A nanobody against a PRD domain-containing protein

We begin with a 121-residue nanobody that sits across helices and strands of a PRD domain-containing protein from Lactobacillaceae.

Here is the target: MRAVKKINNNVAVCLDANGNELVAFGKGVGFPKMPYEITDLSKIAMTFYRVDAQTYQMLSEIPEEVLEVSAQAVLEAQRRLQGNLSPNIVFSLADHINFALERQKHYKDMKLPLDYDVK

And here is the starting nanobody: QVQLVESGGGLVQPGGSLRLSCAASGITLDNVFVGWYRQAPGKQRELVARSGFLGSTIYADSVKGRFTISRDNDKSTVYLQMNSLKPEDTAVYYCNIVRLGPDGPITLDSWGQGTQVTVSS

Here is the predicted structure of the unmutated complex.
């Protein structure tokens, strides 16, 4: 697997052995200078194929912590329903969560507490 | 082969505290989701807490503010600090590790044997 574009320190656009594009999530996956080879696949926690152009653009705007929380929520739902994760559901949920958090911050940020509510 | 061994369960009075540990062998924790589930008699197993590899945490509403999940990846160990324990927290607690594959299928889903937590007056 070859990382070819950095989204952030933990998210990269990659090419598989067949040249198919995918998004890979893993601690430090986006840190090395691009392009580079990922030889230890245990460094990859999540991968998603067939990410459309709208979702690809949203990835640069959504905090990676929100993406991870969204993936956890979908994982729990899939476990109860015995289904697989869908990249569209994870990204759609993450976008909705991020939008709600930014709106809530806007109305509450009249006085500056350093706080984060994702726990 | 991945093995998970829980410890730290026991009998405790309401309002007491326990710290559960889960020792993982045969796996590194760097890029997995780690979590604690519990199952009371006659109930379905439920998520208590999960920690993602980027540091995100989620908690069941019933334990928020009382329980804290943590991990030490260098020691391959997952923890659950349980404070202000209630009789409703009585259950077998299970450690769980999940790895996702391409397009999101679970490629690793490992469970411990469980540790009993009993909260009674």

Numbering is sequential along each chain, with no antibody scheme. Every structure and every change in binding that we discuss is computed, and none is measured.

The nanobody's CDR1 and CDR2 lie against the target's strand residues A45 and M46 and a helical face bearing E68 and Q72. Farther along that face, the target's E76 and R79 meet polar and charged binder side chains, while CDR3 reaches across to the target's T47 and Y49. We compare each mutant with the current lead, which at first is this design.

1. We start with F33S and L54N. In CDR1, F33 packs against the target's M46, E68 and Q72, and in CDR2, L54 touches its N10, E64 and E68. If we introduce both, what we will see is far looser predicted binding. The model cannot place this mutant reliably, perhaps because two polar side chains cover much less nonpolar surface.

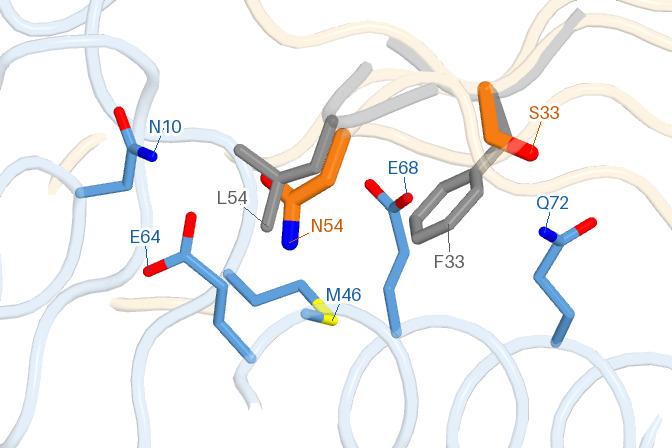
F33S and L54N, laid onto the earlier pose near target M46, E64, E68 and Q72, with old side chains gray, new ones orange and target residues blue. Only one of the repeated predictions is pictured each time, with dashes for its possible hydrogen bonds; the discussion ignores those that don't recur across predictions.

2. This mutant combines F33Y, R50N and N96L. Besides the F33 packing, these sites supply a salt bridge from binder R50 to target E76 and a hydrogen bond from N96, in CDR3, to target R79. Against the target, it performs far worse than the current lead in the prediction. No dependable pose emerges. Losing the salt bridge may matter, but we cannot separate the three replacements.

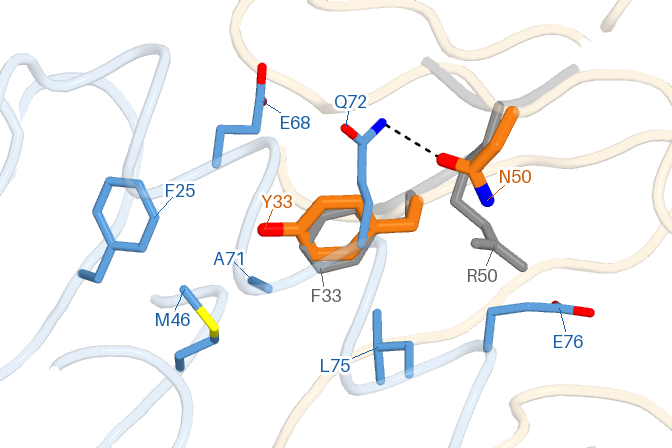
F33Y and R50N near target M46, E68, Q72 and E76.

3. Now we take N96G alone, removing the side chain that bonds to target R79. It is likely, relative to the current lead, neutral for binding. Glycine makes no lasting contact, and the pose shifts: binder Y37 loses a bond to target E76, for example, while binder L100 gains a backbone bond to target A45. Gains may offset losses, and we keep N96.

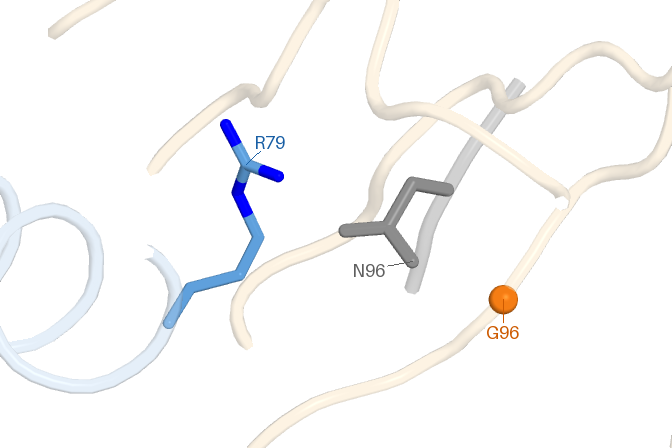
N96G beside target R79.

4. Next come N31E and D109G. N31, in CDR1, bonds to the target backbone at K27, S42 and K43, and D109, in CDR3, forms a salt bridge with target R79. In this binder, the pair sharply reduces predicted binding, and the pose is uncertain. Glutamate cannot donate the hydrogen bonds asparagine can, and glycine cannot form a salt bridge, so either could be responsible.

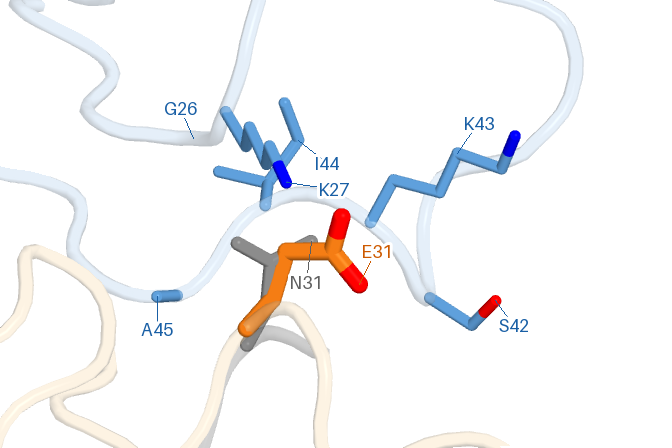
N31E near target K27, S42, K43 and A45.

5. S56, in CDR2, hydrogen-bonds to the target's E68 and Q72. Under S56L, the modelled interface becomes weaker. We get no trustworthy pose, but a plausible reading is that this polar spot suits a small hydroxyl better than a bulkier side chain.

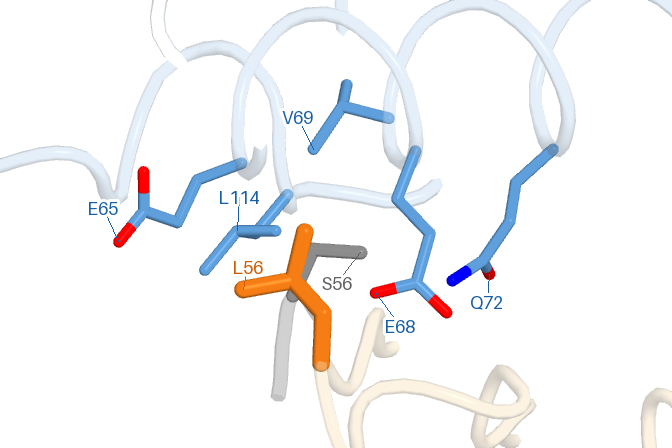
S56L near target E65, E68, V69 and Q72.

6. We move to CDR3 with R99K and P102L. R99 has no consistent partner, and P102 rests on target Y49. The change helps predicted binding, and this mutant becomes the current lead. K99 bonds to the target backbone at S42 and I44. L102 packs against target F48, and both it and binder L100 make backbone bonds with target T47, while binder D103 gives up its bonds to T47 and Y49. Unlike proline, leucine has a backbone NH to donate, which may help the loop pair with the strand, though K99 could contribute too.

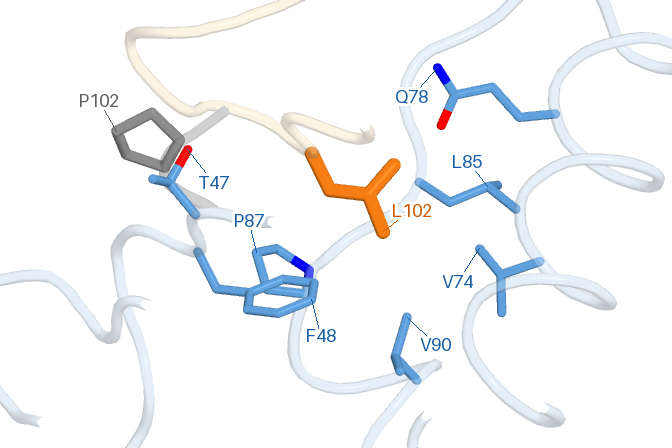
P102L, with the old binder laid onto the new pose, near target T47, F48, V74 and P87.

7. Next door, binder D103 forms a salt bridge with the target's R50. If we introduce D103G, what we will see is tighter predicted binding, so we carry it forward. Glycine only grazes the target, but binder L102 gains a backbone bond to target Y49. A more flexible loop probably follows the strand better, outweighing the lost salt bridge.

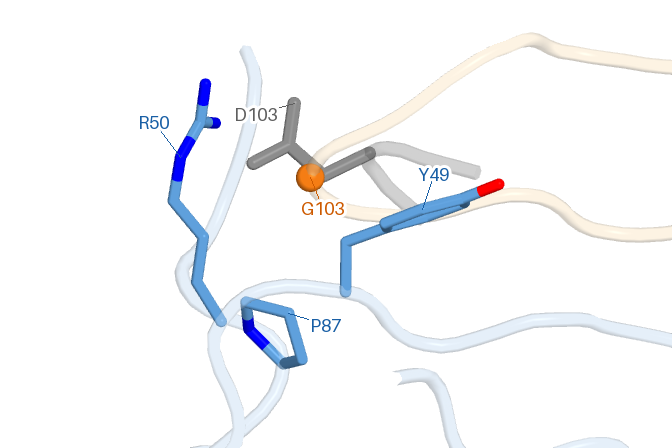
D103G near target Y49, R50 and P87.

8. In the same loop, G101 just brushes target T47, and we try G101F. Against the target, this mutant is computed to perform worse than the current lead. The ring does pack on target M46 and T47, but binder N31 loses its bond to the backbone of target S42. The added bulk may nudge the binder out of position.

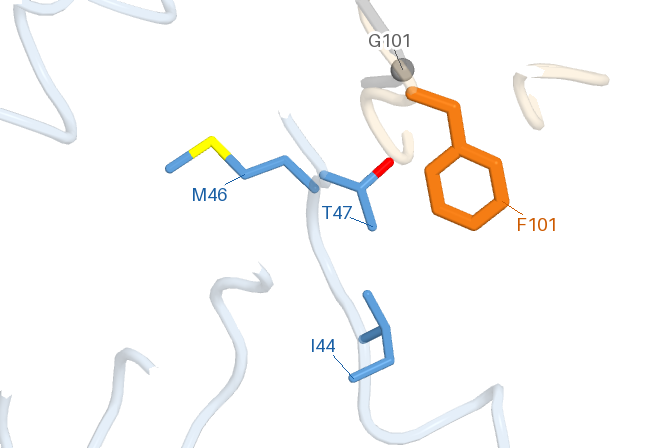
G101F near target I44, M46 and T47.

9. Here we pair F33Y with G52P. F33 still lies on the target's M46, E68 and Q72, and G52, in CDR2, skims the last two. The pair is likely, relative to the current lead, highly detrimental to binding. The model finds no convincing placement. There may be too little room for the added hydroxyl or for proline's rigid ring.

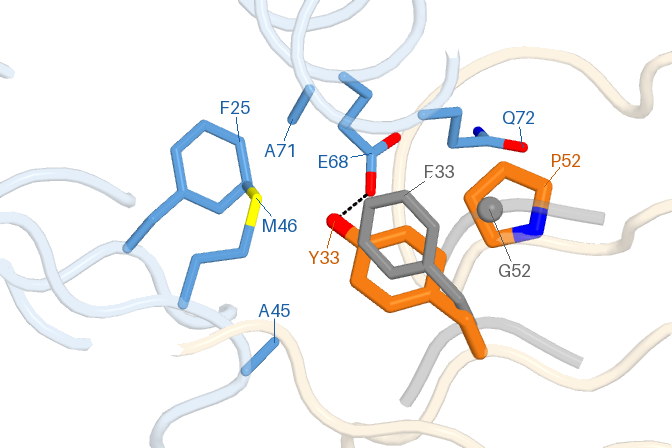
F33Y and G52P near target M46, E68, A71 and Q72.

10. At the same two sites, over target E68 and Q72, we try F33L and G52T. In this binder, they greatly reduce predicted binding. T52 gains a hydrogen bond to target E68, but L33 falls out of steady contact, and binder S56 loses its bonds to E68 and Q72. The new bond apparently cannot repay those losses.

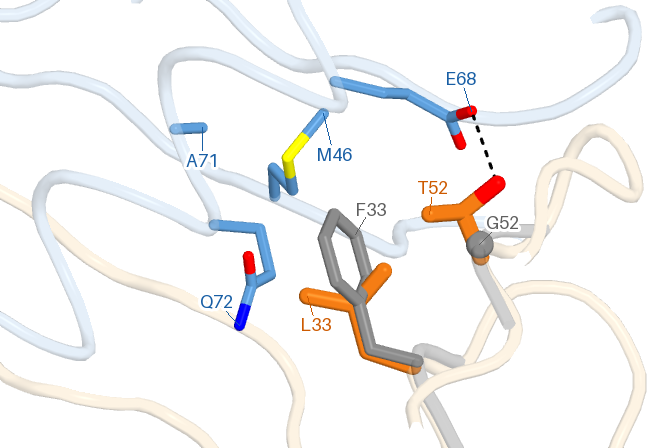
F33L and G52T near target M46, E68, A71 and Q72.

11. F33W and S56Y enlarge two binder residues that both contact target E68 and Q72. Under these replacements, the interface is expected to become weaker. Yet W33 bonds to target E68 and reaches A71 and L75, although it leaves M46, and Y56 bonds to E68 and Q72 and packs on V69. These contacts do not readily explain the decline.

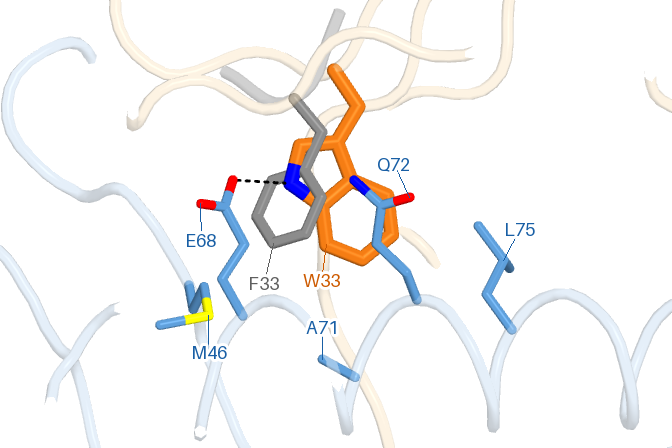
F33W near target M46, E68, A71, Q72 and L75.

12. Now we make N31T, F53Y and G101S, one in each CDR. N31 bonds to the target backbone around S42, F53 packs on target F25, G26, A45 and M46, and G101 lightly touches target T47. The change helps predicted binding, and all three enter the current lead. T31 retains the bond to target S42, Y53 adds one to E64, and S101 adds one to T47. Binder L100 and L102 also gain packing on target F48 and L75, respectively. Well-placed hydroxyls may be the reason, but none is tested alone.

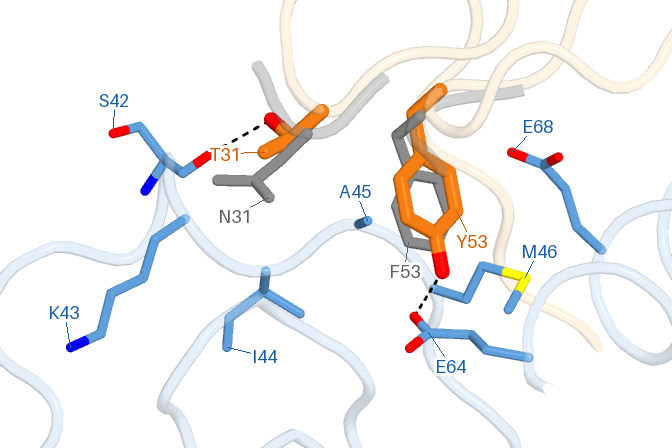
N31T and F53Y near target S42, K43, A45, M46 and E64.

13. This mutant carries L100N, L102M and P105A in CDR3. The leucines pair with the target backbone and between them cover its M46, F48, A71, V74, L75 and P87, while P105 rests on its Y49. If we introduce all three, what we will see is far looser predicted binding. N100 hardly reaches the target, A105 loses contact, and M102 keeps some packing but no backbone bonds. The loop seems to lose both its hydrophobic anchor and its strand pairing.

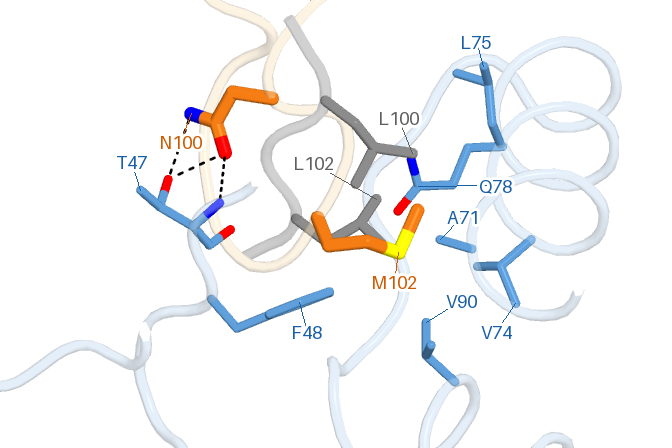
L100N and L102M near target T47, F48, V74 and L75.

14. I58, in CDR2, leans on target Q72, and we try I58L. Against the target, this mutant performs on par with the current lead in the model. Leucine makes only a glancing contact with Q72, which suggests this packing contributes little. We keep I58.

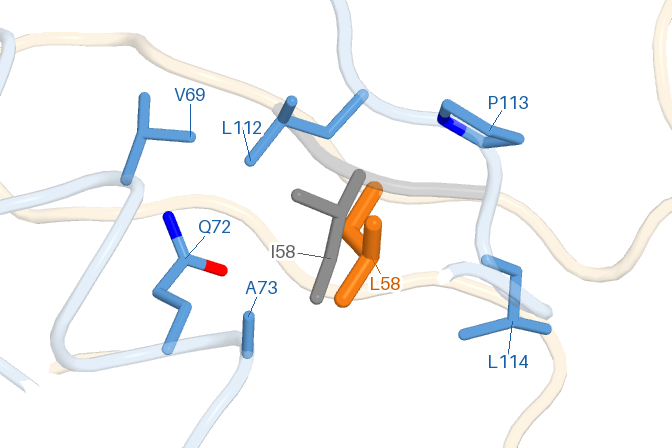
I58L near target V69, Q72 and A73.

15. Next are Y53F, S101F and G103N. Y53 bonds to target E64, S101 bonds to target T47, and G103 makes almost no contact. The set is likely, relative to the current lead, strongly detrimental to binding. F101 and N103 find some packing, but both hydroxyl bonds disappear, as does the backbone bond from binder L102 to target Y49. That fits the earlier signs that positions 101 and 103 prefer small residues, without isolating a cause.

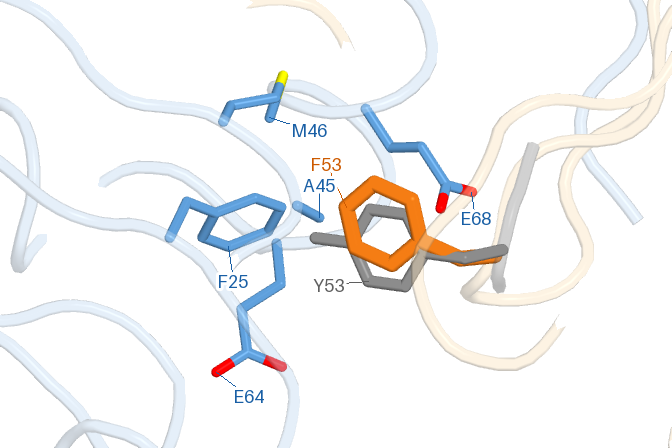
Y53F near target F25, A45, M46 and E64.

16. We now combine F33Y, G52R and L54I. All three original residues face target E68, with L54 also packing on E64 and E65. In this binder, the combination reduces predicted binding by a wide margin, and no reliable pose results. Arginine might seem suited to these glutamates, but crowding at position 52 or 33 could prevent a fit.

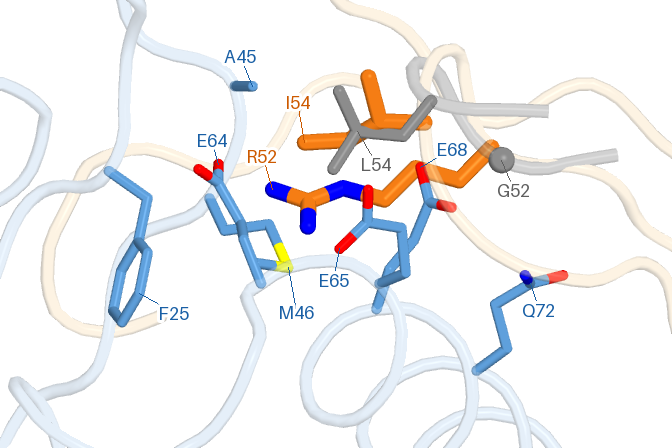
G52R and L54I, laid onto the earlier pose near target M46, E64, E65 and E68.

17. Consider G52W, G104L and P105I. G52 skims target E68 and Q72, while in CDR3, G104 brushes target Y49 and P105 packs against it. Under these replacements, the modelled interface becomes much weaker. The binder's position is left unresolved, possibly because the bulky side chains distort both loops.

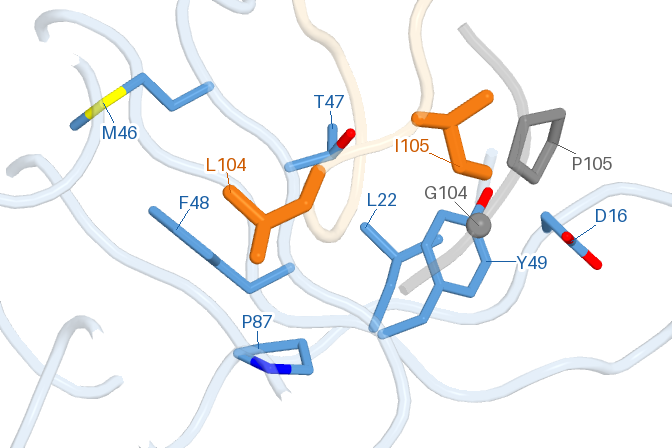
G104L and P105I, laid onto the earlier pose near target T47, F48 and Y49.

The best design overall is mutant 12, which carries N31T, F53Y, R99K, G101S, P102L and D103G. It is predicted to bind far better than the start, and the model is confident of its interface.

Here is its sequence: QVQLVESGGGLVQPGGSLRLSCAASGITLDTVFVGWYRQAPGKQRELVARSGYLGSTIYADSVKGRFTISRDNDKSTVYLQMNSLKPEDTAVYYCNIVKLSLGGPITLDSWGQGTQVTVSS

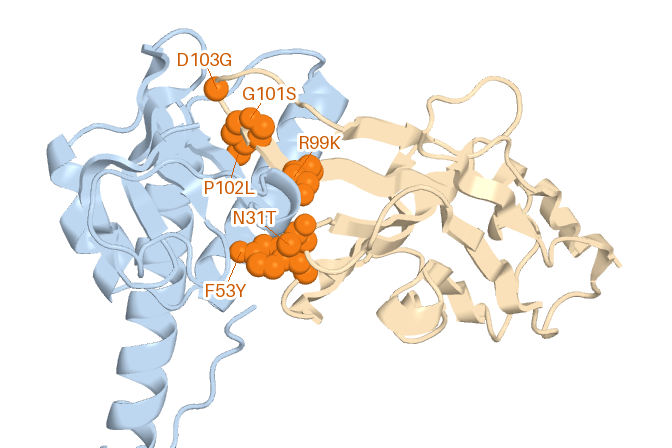
The whole final complex, with the target pale blue, the binder pale orange and the side chains that differ from the start as orange spheres.

So what does this target want? The predictions favor a CDR3 that pairs its backbone with target T47 and Y49, with leucines at binder positions 100 and 102 covering the nonpolar patch around target F48 and L75. Around them, they favor lysine at 99 to reach the target backbone, serine at 101 and flexible glycine at 103.

In the other loops, the favored design has threonine at 31, phenylalanine at 33, glycine at 52, leucine at 54, and hydroxyls at 53 and 56 for the target's E64, E68 and Q72. It also retains binder Y37, R50 and D109 opposite target E76 and R79, whereas positions 58 and 96 each tolerate the one replacement tried alone.

The predictions discourage bulk at binder positions 56 and 101. Every mutant that alters F33 or G52 also scores worse, although those replacements always come with others. Above all, extra contacts are no guarantee here: the model appears to favor side chains that leave the backbone pairing and the existing hydrogen bonds room to form.